User: The target is elongation factor 1-beta from Methanoregula boonei, and the binder is a nanobody.

Target: MGSVVAILRVMPESPDIDLEKLKKALKDALPGIKDIQEEPIGFGLKALKLAAIVNDAGGETDALEGKLNAVPGVERAEIIEVTLN

Starting design: DVQLVESGGGLVQPGGSLRLSCAASGFTISTATVGWFRQAPGKEREFIGAIEATYGDTYYAISERGRFTISRDNSKNTLYLQMNSLRPEDTAVYYCAAELEVRDSSGNLVIRRYWGQGTLVTVSS

Backbone model:
């Protein structure tokens, strides 16, 4: 019970996506986001590595990827780590 | 020596399928970000998609989503591009590419991009 820190990696749809607009859309979709960092992944692309504090009760971490995957401009969002807060 | 050798290009009819291979040597393909580009006549080299090194996720240019699939076989050190529903506008030279972390002469970690020679795909009836 309690909150967890979820680390997610968000892949933009293409190299041409405006990352600042994407970051704003992600924050709007998931207010628990506390940090977003750009990560170079090759060929001129950057992924976004984000940390979010979420409530673990009720399976909210399971829905997290789906919520972010629905954001326009997101190719893929995936939880890569979950730790107790 | 880092080397990338593409194969599998050729002439194919519209609506057809083709699988390209890229044999890698001089590095382990699973440790690098590897991908495919293409260059149509008179156009700039265009990104198709890649498998990134850290988590093995695949990502594609939006225009190619649903028709092209990138995969790799780590036991054969080989990258693949499966192309379906081919159209005349897919005619291009297709290139395999890898980005590796290497140390330069000063000992600094740098990313270097390596290219294959390319393989020609012609889609024509």
């Amino acid at each position: 019970m309690g909150s967890v820190v979820a680390i997610l990696r968000v892949m933009p749809e293409s190299p041409d996506i405006d990352l600042e607009k994407l970051k704003k859309a992600l924050k709007d979709a998931l207010p628990g986001i506390k940090d977003i960092q750009e990560e170079p992944i090759g060929f001129g692309l950057k992924a976004l590595k984000l940390a979010a504090i979420v409530n673990d009760a009720g399976g909210e971490t399971d829905a997290l990827e789906g919520k972010l995957n629905a954001v326009p401009g997101v190719e893929r969002a995936e939880i890569i780590e979950v730790t107790l807060n | 020596d880092v080397q990338l050798v593409e194969s599998g290009g050729g002439l194919v009819q519209p609506g057809g399928s083709l699988r390209l291979s890229c044999a890698a040597s001089g590095f382990t393909i699973s440790t690098a970000t590897v991908g495919w580009f293409r260059q149509a006549p008179g156009k700039e080299r265009e990104f198709i998609g890649a498998i990134e090194a850290t988590y093995g996720d695949t990502y594609y240019a939006i225009s190619e989503r649903g028709r092209f699939t990138i995969s790799r076989d780590n036991s054969k050190n080989t990258l693949y591009l499966q192309m379906n529903s081919l159209r005349p506008e897919d005619t291009a030279v297709y290139y395999c590419a890898a980005e590796l972390e290497v140390r330069d002469s000063s000992g600094n970690l740098v990313i270097r991009r390596y290219w294959g020679q390319g393989t020609l795909v012609t889609v024509s009836s």

How does this design sit on the target?

Model: It wraps around a target loop residue, F43, using binder T33 in CDR1, A50 in CDR2, framework F37 and F47, and A97, E99 and R113 in CDR3. CDR2 also lies across the target's strands, where binder E52 and D57 form salt bridges with target R9. Numbering runs sequentially along each chain. All structures and outcomes here are computed predictions, untested by experiment.

User: Each step is compared with the parent, the best design so far. What does I29L do?

Model: It ranks about level, so the parent stays. Neither isoleucine nor leucine at this CDR1 position keeps contact with the target. Some contacts rearrange elsewhere, with binder D57 losing its salt bridge to target R9 and settling against M11, to no net effect.

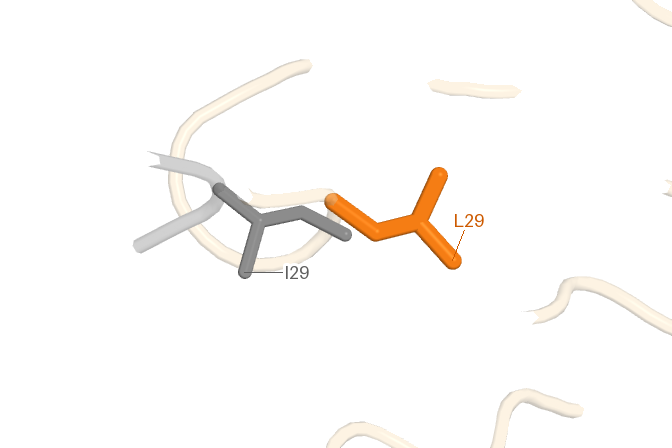
Binder swap I29L, old side chain gray and new orange, with no target residue (blue in these close-ups) near enough to draw. In every panel, a dashed line is a polar contact in that particular model; the text counts only contacts that most of the models share.

User: And A32G/T33S?

Model: The ranking is essentially unchanged, and the pair is not kept. Each swap removes a methyl group from CDR1. In the parent, A32 has no lasting contact, while T33 hydrogen-bonds to the backbone of target I41 and touches F43. The variant has no reliable pose, so serine's contacts are unknown.

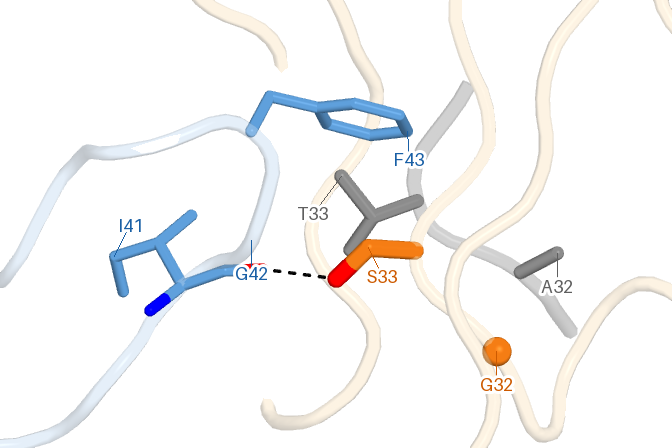
Binder swaps A32G/T33S with target I41, G42 and F43.

User: What about D57Q/E99Y?

Model: That is a predicted loss. Glutamine removes the charge that binder D57 pairs with target R9 and R76. Tyrosine replaces a CDR3 glutamate that lies against target G42 and F43 and hydrogen-bonds to the F43 backbone. Either could matter, and the new complex is too uncertain to interpret.

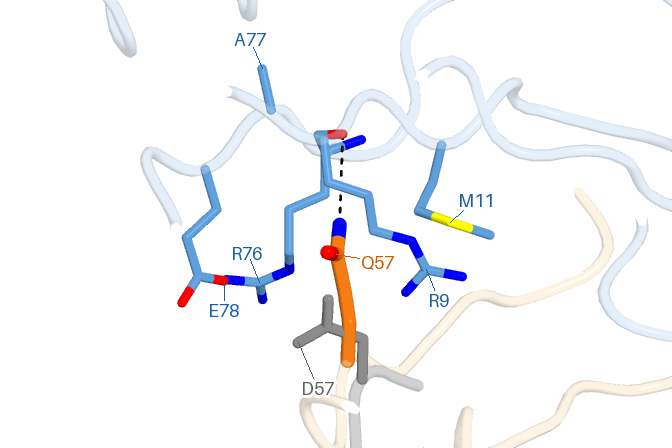
Binder swap D57Q with target R9, M11, R76 and E78.

User: How does V34I/Y55V/E99Y fare?

Model: It ranks lower, with no dependable placement. In the parent, V34 only grazes target F43, Y55 rests its ring on target R9, and E99 holds the target loop's backbone. E99Y is shared with the previous step, which makes it a suspect, but neither step isolates it.

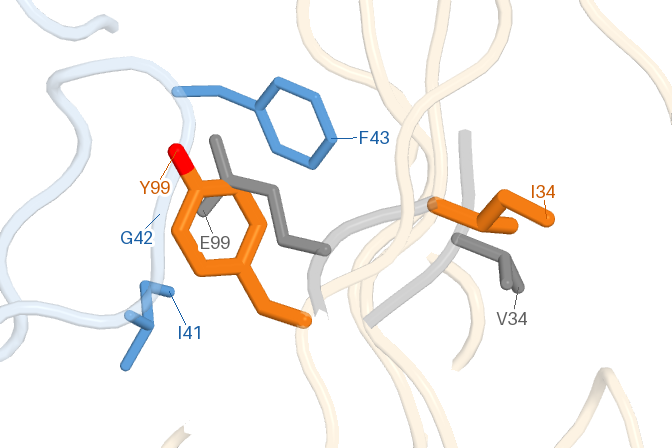
Binder swaps V34I/E99Y with target I41, G42 and F43.

User: What happens with T33S/R103P/I111T?

Model: A slight predicted gain makes this the new parent. Binder S33 keeps the hydrogen bond to the target I41 backbone and the contact with F43, so threonine's methyl appears dispensable. CDR3 positions 103 and 111 make no stable target contact before or after. The contacts don't reveal which swap helps.

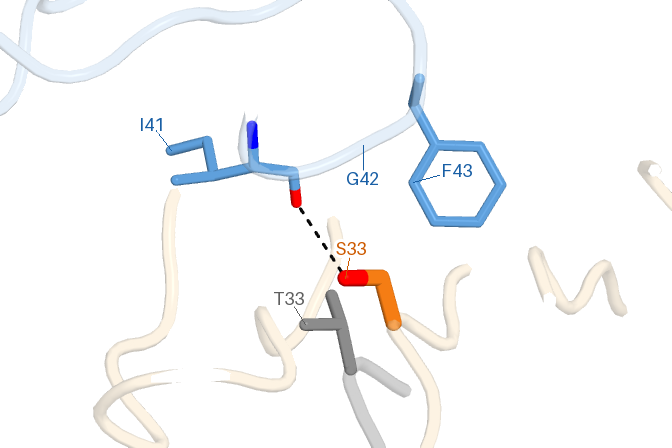
Binder swap T33S with target I41, G42 and F43.

User: On that parent, what does V34L/G35W/D57P do?

Model: It is computed to be unfavorable, and its pose is unresolved. Binder V34 and G35 lie at the edge of target F43, where a tryptophan may not fit. Proline at 57 removes a salt bridge to target R9 and restricts the CDR2 backbone. These effects can't be separated.

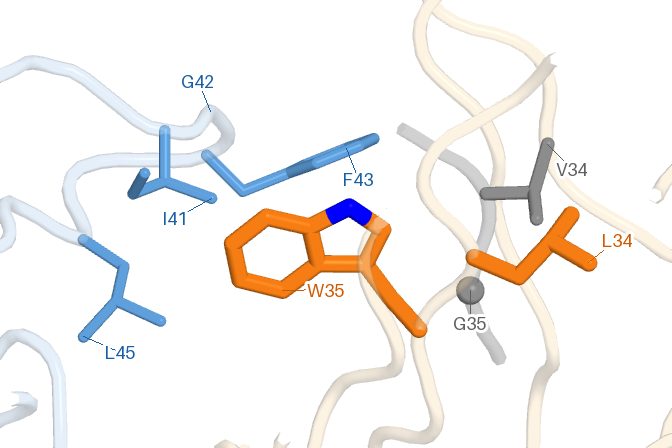
Binder swaps V34L/G35W with target I41, G42, F43 and L45.

User: And E99Y alone?

Model: The predicted loss is large, and this time it belongs to a single swap. No trustworthy pose emerges, but the likely explanation is that a rigid, bulky ring cannot reproduce the way glutamate fits against target G42 and bonds to the F43 backbone.

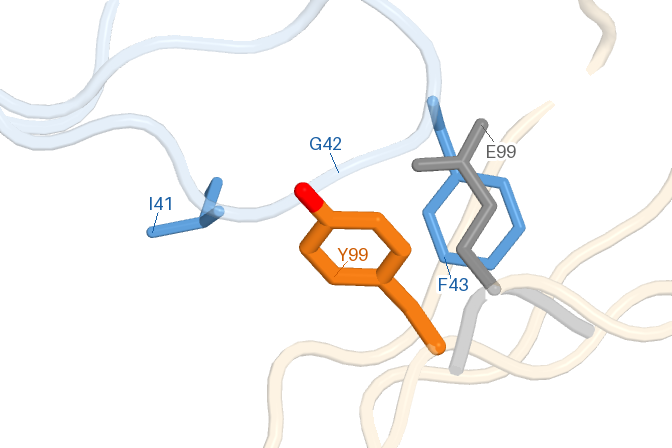
Binder swap E99Y with target I41, G42 and F43.

User: What comes of A53P/T54I?

Model: It ranks far higher and becomes the parent. In CDR2, A53 has no regular contact and T54 only brushes target E39; after the swaps, P53 brushes target I41 and I54 packs against target R9. Their neighbors adjust: binder Y55 gains a hydrogen bond to R9, binder E52 gives up its salt bridge with R9, and both take over from binder Y59 in touching target M11.

Arginine has a hydrocarbon stem that isoleucine can lie against, and proline may steady the loop for this arrangement. The credit goes to the pair.

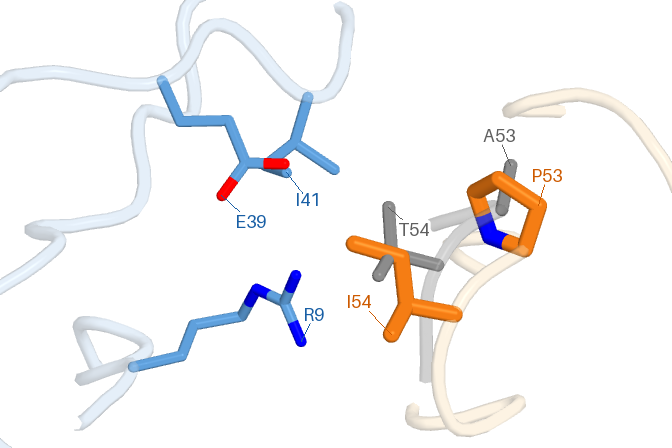
Binder swaps A53P/T54I with target R9, E39 and I41, the old binder overlaid on the new pose.

User: How about S33Y/E52R/E99T?

Model: This is computed to be strongly unfavorable, with no clear placement. Tyrosine may crowd serine's spot beside target I41 and F43. Binder E52 lies against target M11 and I41, and arginine there would bring positive charge near target R9. Threonine is probably too short for the backbone bond binder E99 makes. Any of these could contribute.

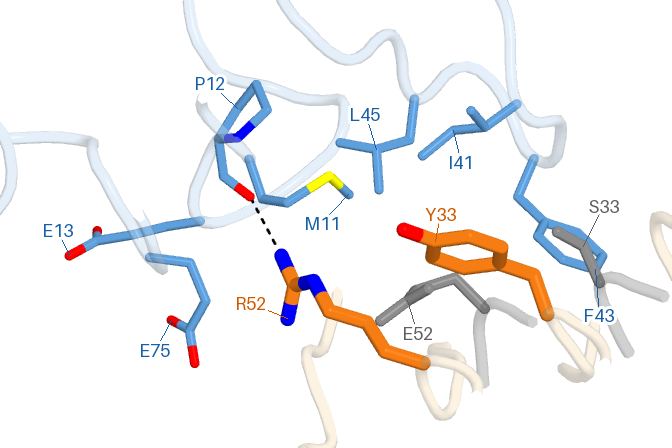
Binder swaps S33Y/E52R with target residues including M11, I41 and F43.

User: What does A32G do by itself?

Model: It gives a predicted gain and is carried forward. Neither residue at this CDR1 position holds a target contact, so the contacts don't explain it. Glycine may permit a more suitable backbone shape. Paired with T33S on the starting design it makes little difference, so its value may depend on the surrounding sequence.

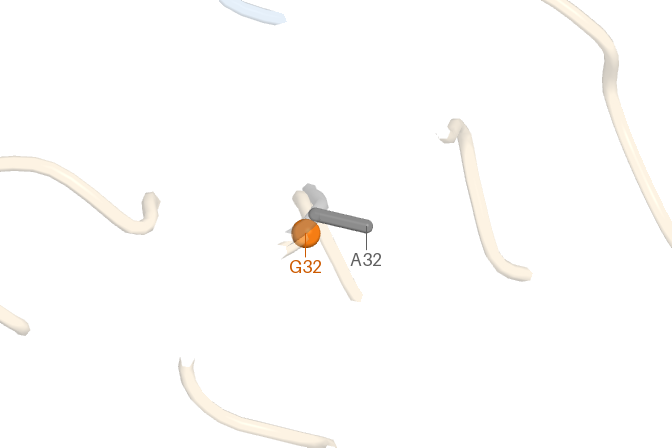
Binder swap A32G, with no target residue near enough to draw.

User: And A98W/R113V?

Model: The result is about neutral, and the parent stays. In CDR3, tryptophan at 98 grazes target F43 just as alanine does, and valine at 113 keeps arginine's contact with that residue. A backbone hydrogen bond appears between binder Y60 and target S14 without lifting the ranking.

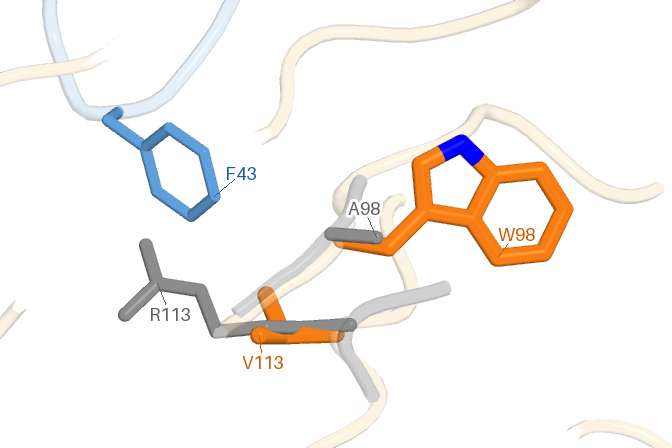
Binder swaps A98W/R113V with target F43.

User: What about S33T/I54T?

Model: It ranks far lower. Binder T33 keeps the bond to the target I41 backbone and touches more of that stretch, but T54 loses isoleucine's contact with target R9. The pose shifts: binder F47 leaves target P15 and F43 for L45, and binder E52 returns from target M11 to R9. Lost packing at 54 is a plausible cause, though it isn't isolated.

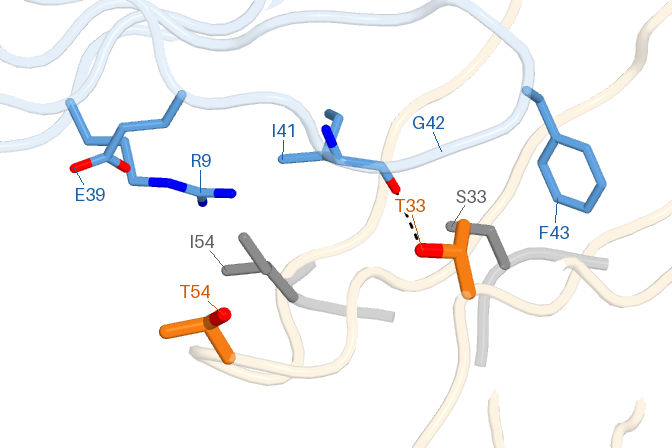
Binder swaps S33T/I54T with target R9, E39, I41, G42 and F43.

User: How does E99M compare?

Model: It is a predicted loss. Methionine still lies against target G42 and F43, but the hydrogen bond to the F43 backbone is gone. Since the side chains are similar in length, this suggests that glutamate's polar tip matters beyond the space it fills.

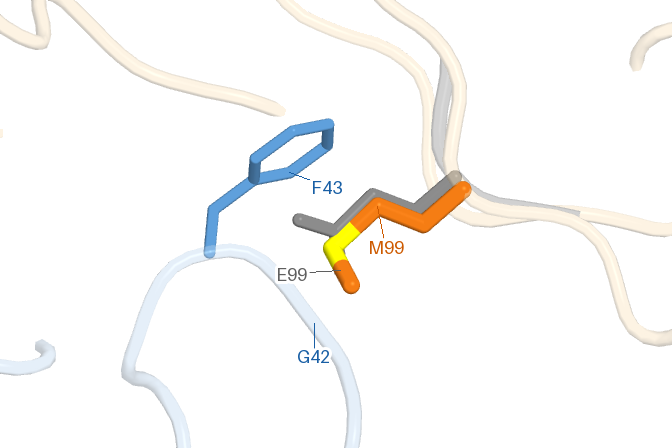
Binder swap E99M with target G42 and F43.

User: What is the outcome of G32A/P53V/I54T?

Model: A large predicted loss. Binder position 32 stays out of contact, V53 loses proline's light touch on target I41, and T54 leaves target R9 and only brushes E39. The hydrogen bonds from binder S33 to target I41 and from binder Y55 to R9 also disappear. Binder E52 and D57 gain salt bridges to R9, which apparently don't compensate.

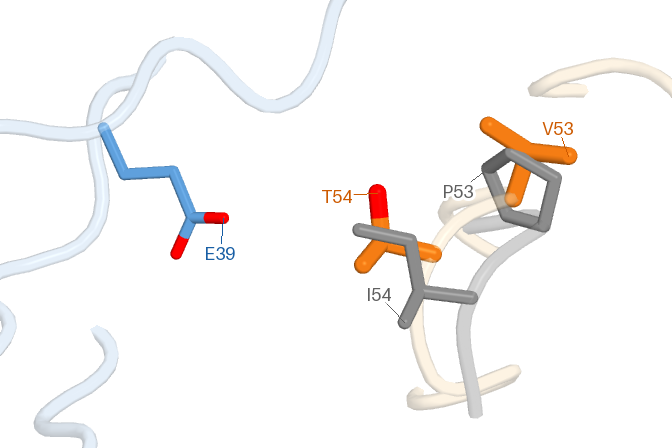
Binder swaps P53V/I54T with target E39, the old binder overlaid on the new pose.

User: And I54D?

Model: On its own, it ranks far lower. Aspartate might be expected to pair with target R9, where isoleucine rests, yet it makes no lasting contact. Binder E52 and D57 bridge to R9 instead, binder Y55 loses its hydrogen bond there, and E52 leaves target M11. Together with the threonine variants, this points to a need for nonpolar packing at 54, even beside a charged residue.

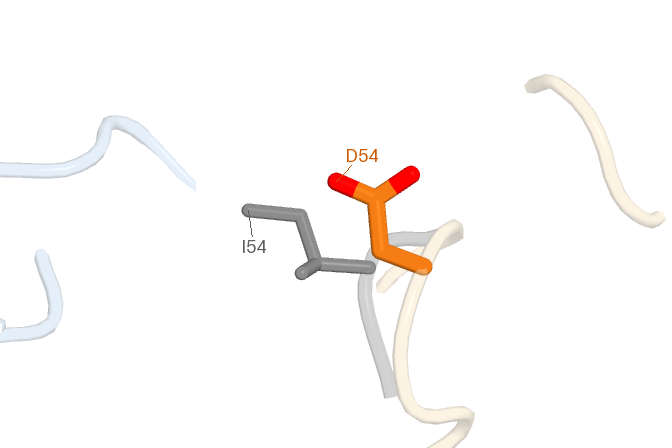
Binder swap I54D, the old binder overlaid on the new pose, with no target residue near enough to draw.

User: Where does S33T/D57N land?

Model: It is computed to be strongly unfavorable, and its position on the target is uncertain. In the parent, D57 forms a salt bridge with target R76 while sitting near the like charge of target E75. Neutral asparagine gives up the attraction along with the repulsion. Threonine adds a methyl where binder S33 bonds to the target I41 backbone. Either swap could be responsible.

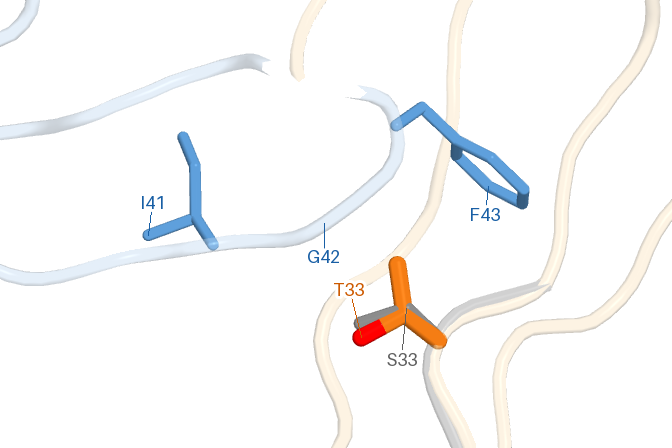
Binder swap S33T with target I41, G42 and F43, the old binder overlaid on the new pose.

User: What does R113F do?

Model: The design ranks lower. Phenylalanine at this CDR3 position touches target F43 as arginine does, and binder Y60 gains a backbone hydrogen bond to target S14, so the contacts leave the loss unexplained. Valine is tolerated here alongside A98W, which argues against a strict need for charge.

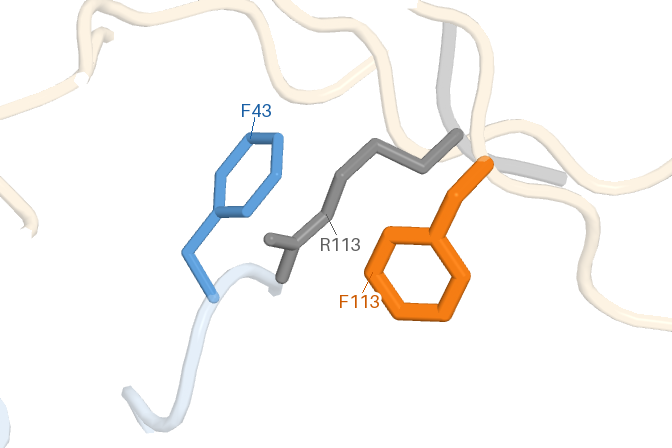
Binder swap R113F with target F43.

User: How about T31S/P53I?

Model: The pair brings a large predicted loss. Binder position 31 has no lasting target contact either way, while I53 loses proline's slight contact with target I41. The rest of CDR2 rearranges: I54 leaves target R9, Y55 loses its hydrogen bond there, and E52 leaves target M11, although D57 gains a salt bridge to R9. This fits the idea that proline positions its neighbors, but T31S may contribute too.

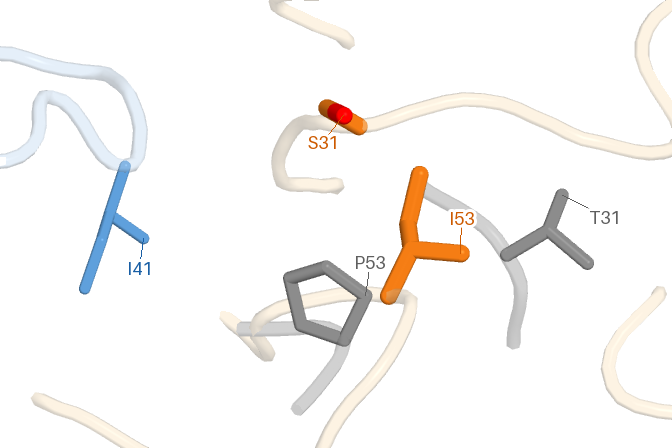
Binder swaps T31S/P53I with target I41.

User: And Y59F?

Model: That swap is computed to be unfavorable. The CDR2 ring still lies against target P15 and L45 and now touches F43, but without the hydroxyl, the hydrogen bond to the target G42 backbone is lost. The added packing apparently doesn't make up for it.

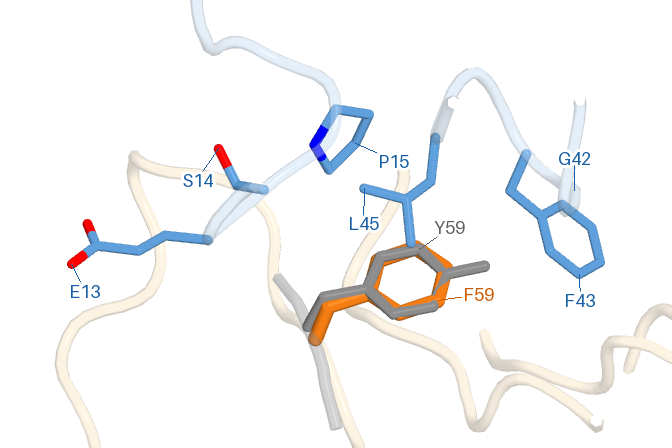
Binder swap Y59F with target residues including P15, G42, F43 and L45.

User: Which design is best overall, and what does this target want from a binder?

Model: The best carries A32G/T33S/A53P/T54I/R103P/I111T. It ranks far higher than the start, and its interface is predicted with moderate confidence.

Final design: DVQLVESGGGLVQPGGSLRLSCAASGFTISTGSVGWFRQAPGKEREFIGAIEPIYGDTYYAISERGRFTISRDNSKNTLYLQMNSLRPEDTAVYYCAAELEVPDSSGNLVTRRYWGQGTLVTVSS

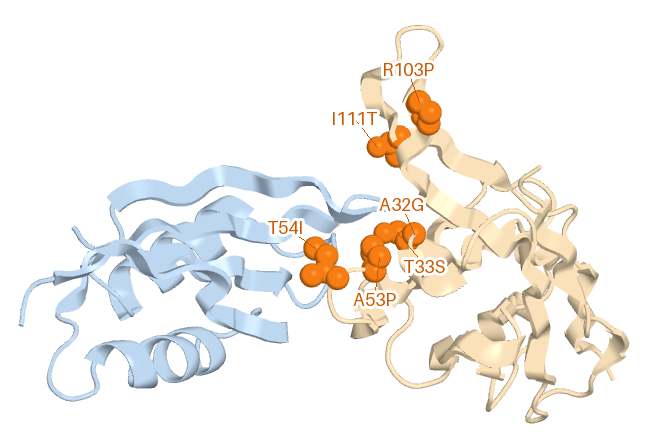
The whole final complex, target pale blue and binder pale orange, with side chains that differ from the start as orange spheres.

The predictions favor a binder that encloses target F43, here with aromatic F37 and F47, small A50 and A97, and R113. They also favor hydrogen bonds to the target's backbone at I41, G42 and F43, supplied respectively by a small serine at binder position 33, tyrosine at 59 and glutamate at 99.

Over the target's strands, they favor proline at 53 with nonpolar isoleucine at 54. In that arrangement binder I54 and Y55 engage target R9, binder E52 lies against target M11, and binder D57 pairs with target R76. Glycine at 32 helps without steady contact.

They argue against removing the polar tips at 59 and 99, placing an aromatic ring at 99 or 113, and putting a short polar residue at 54. Extra salt bridges to target R9 appear to be a poor trade for the packing around it.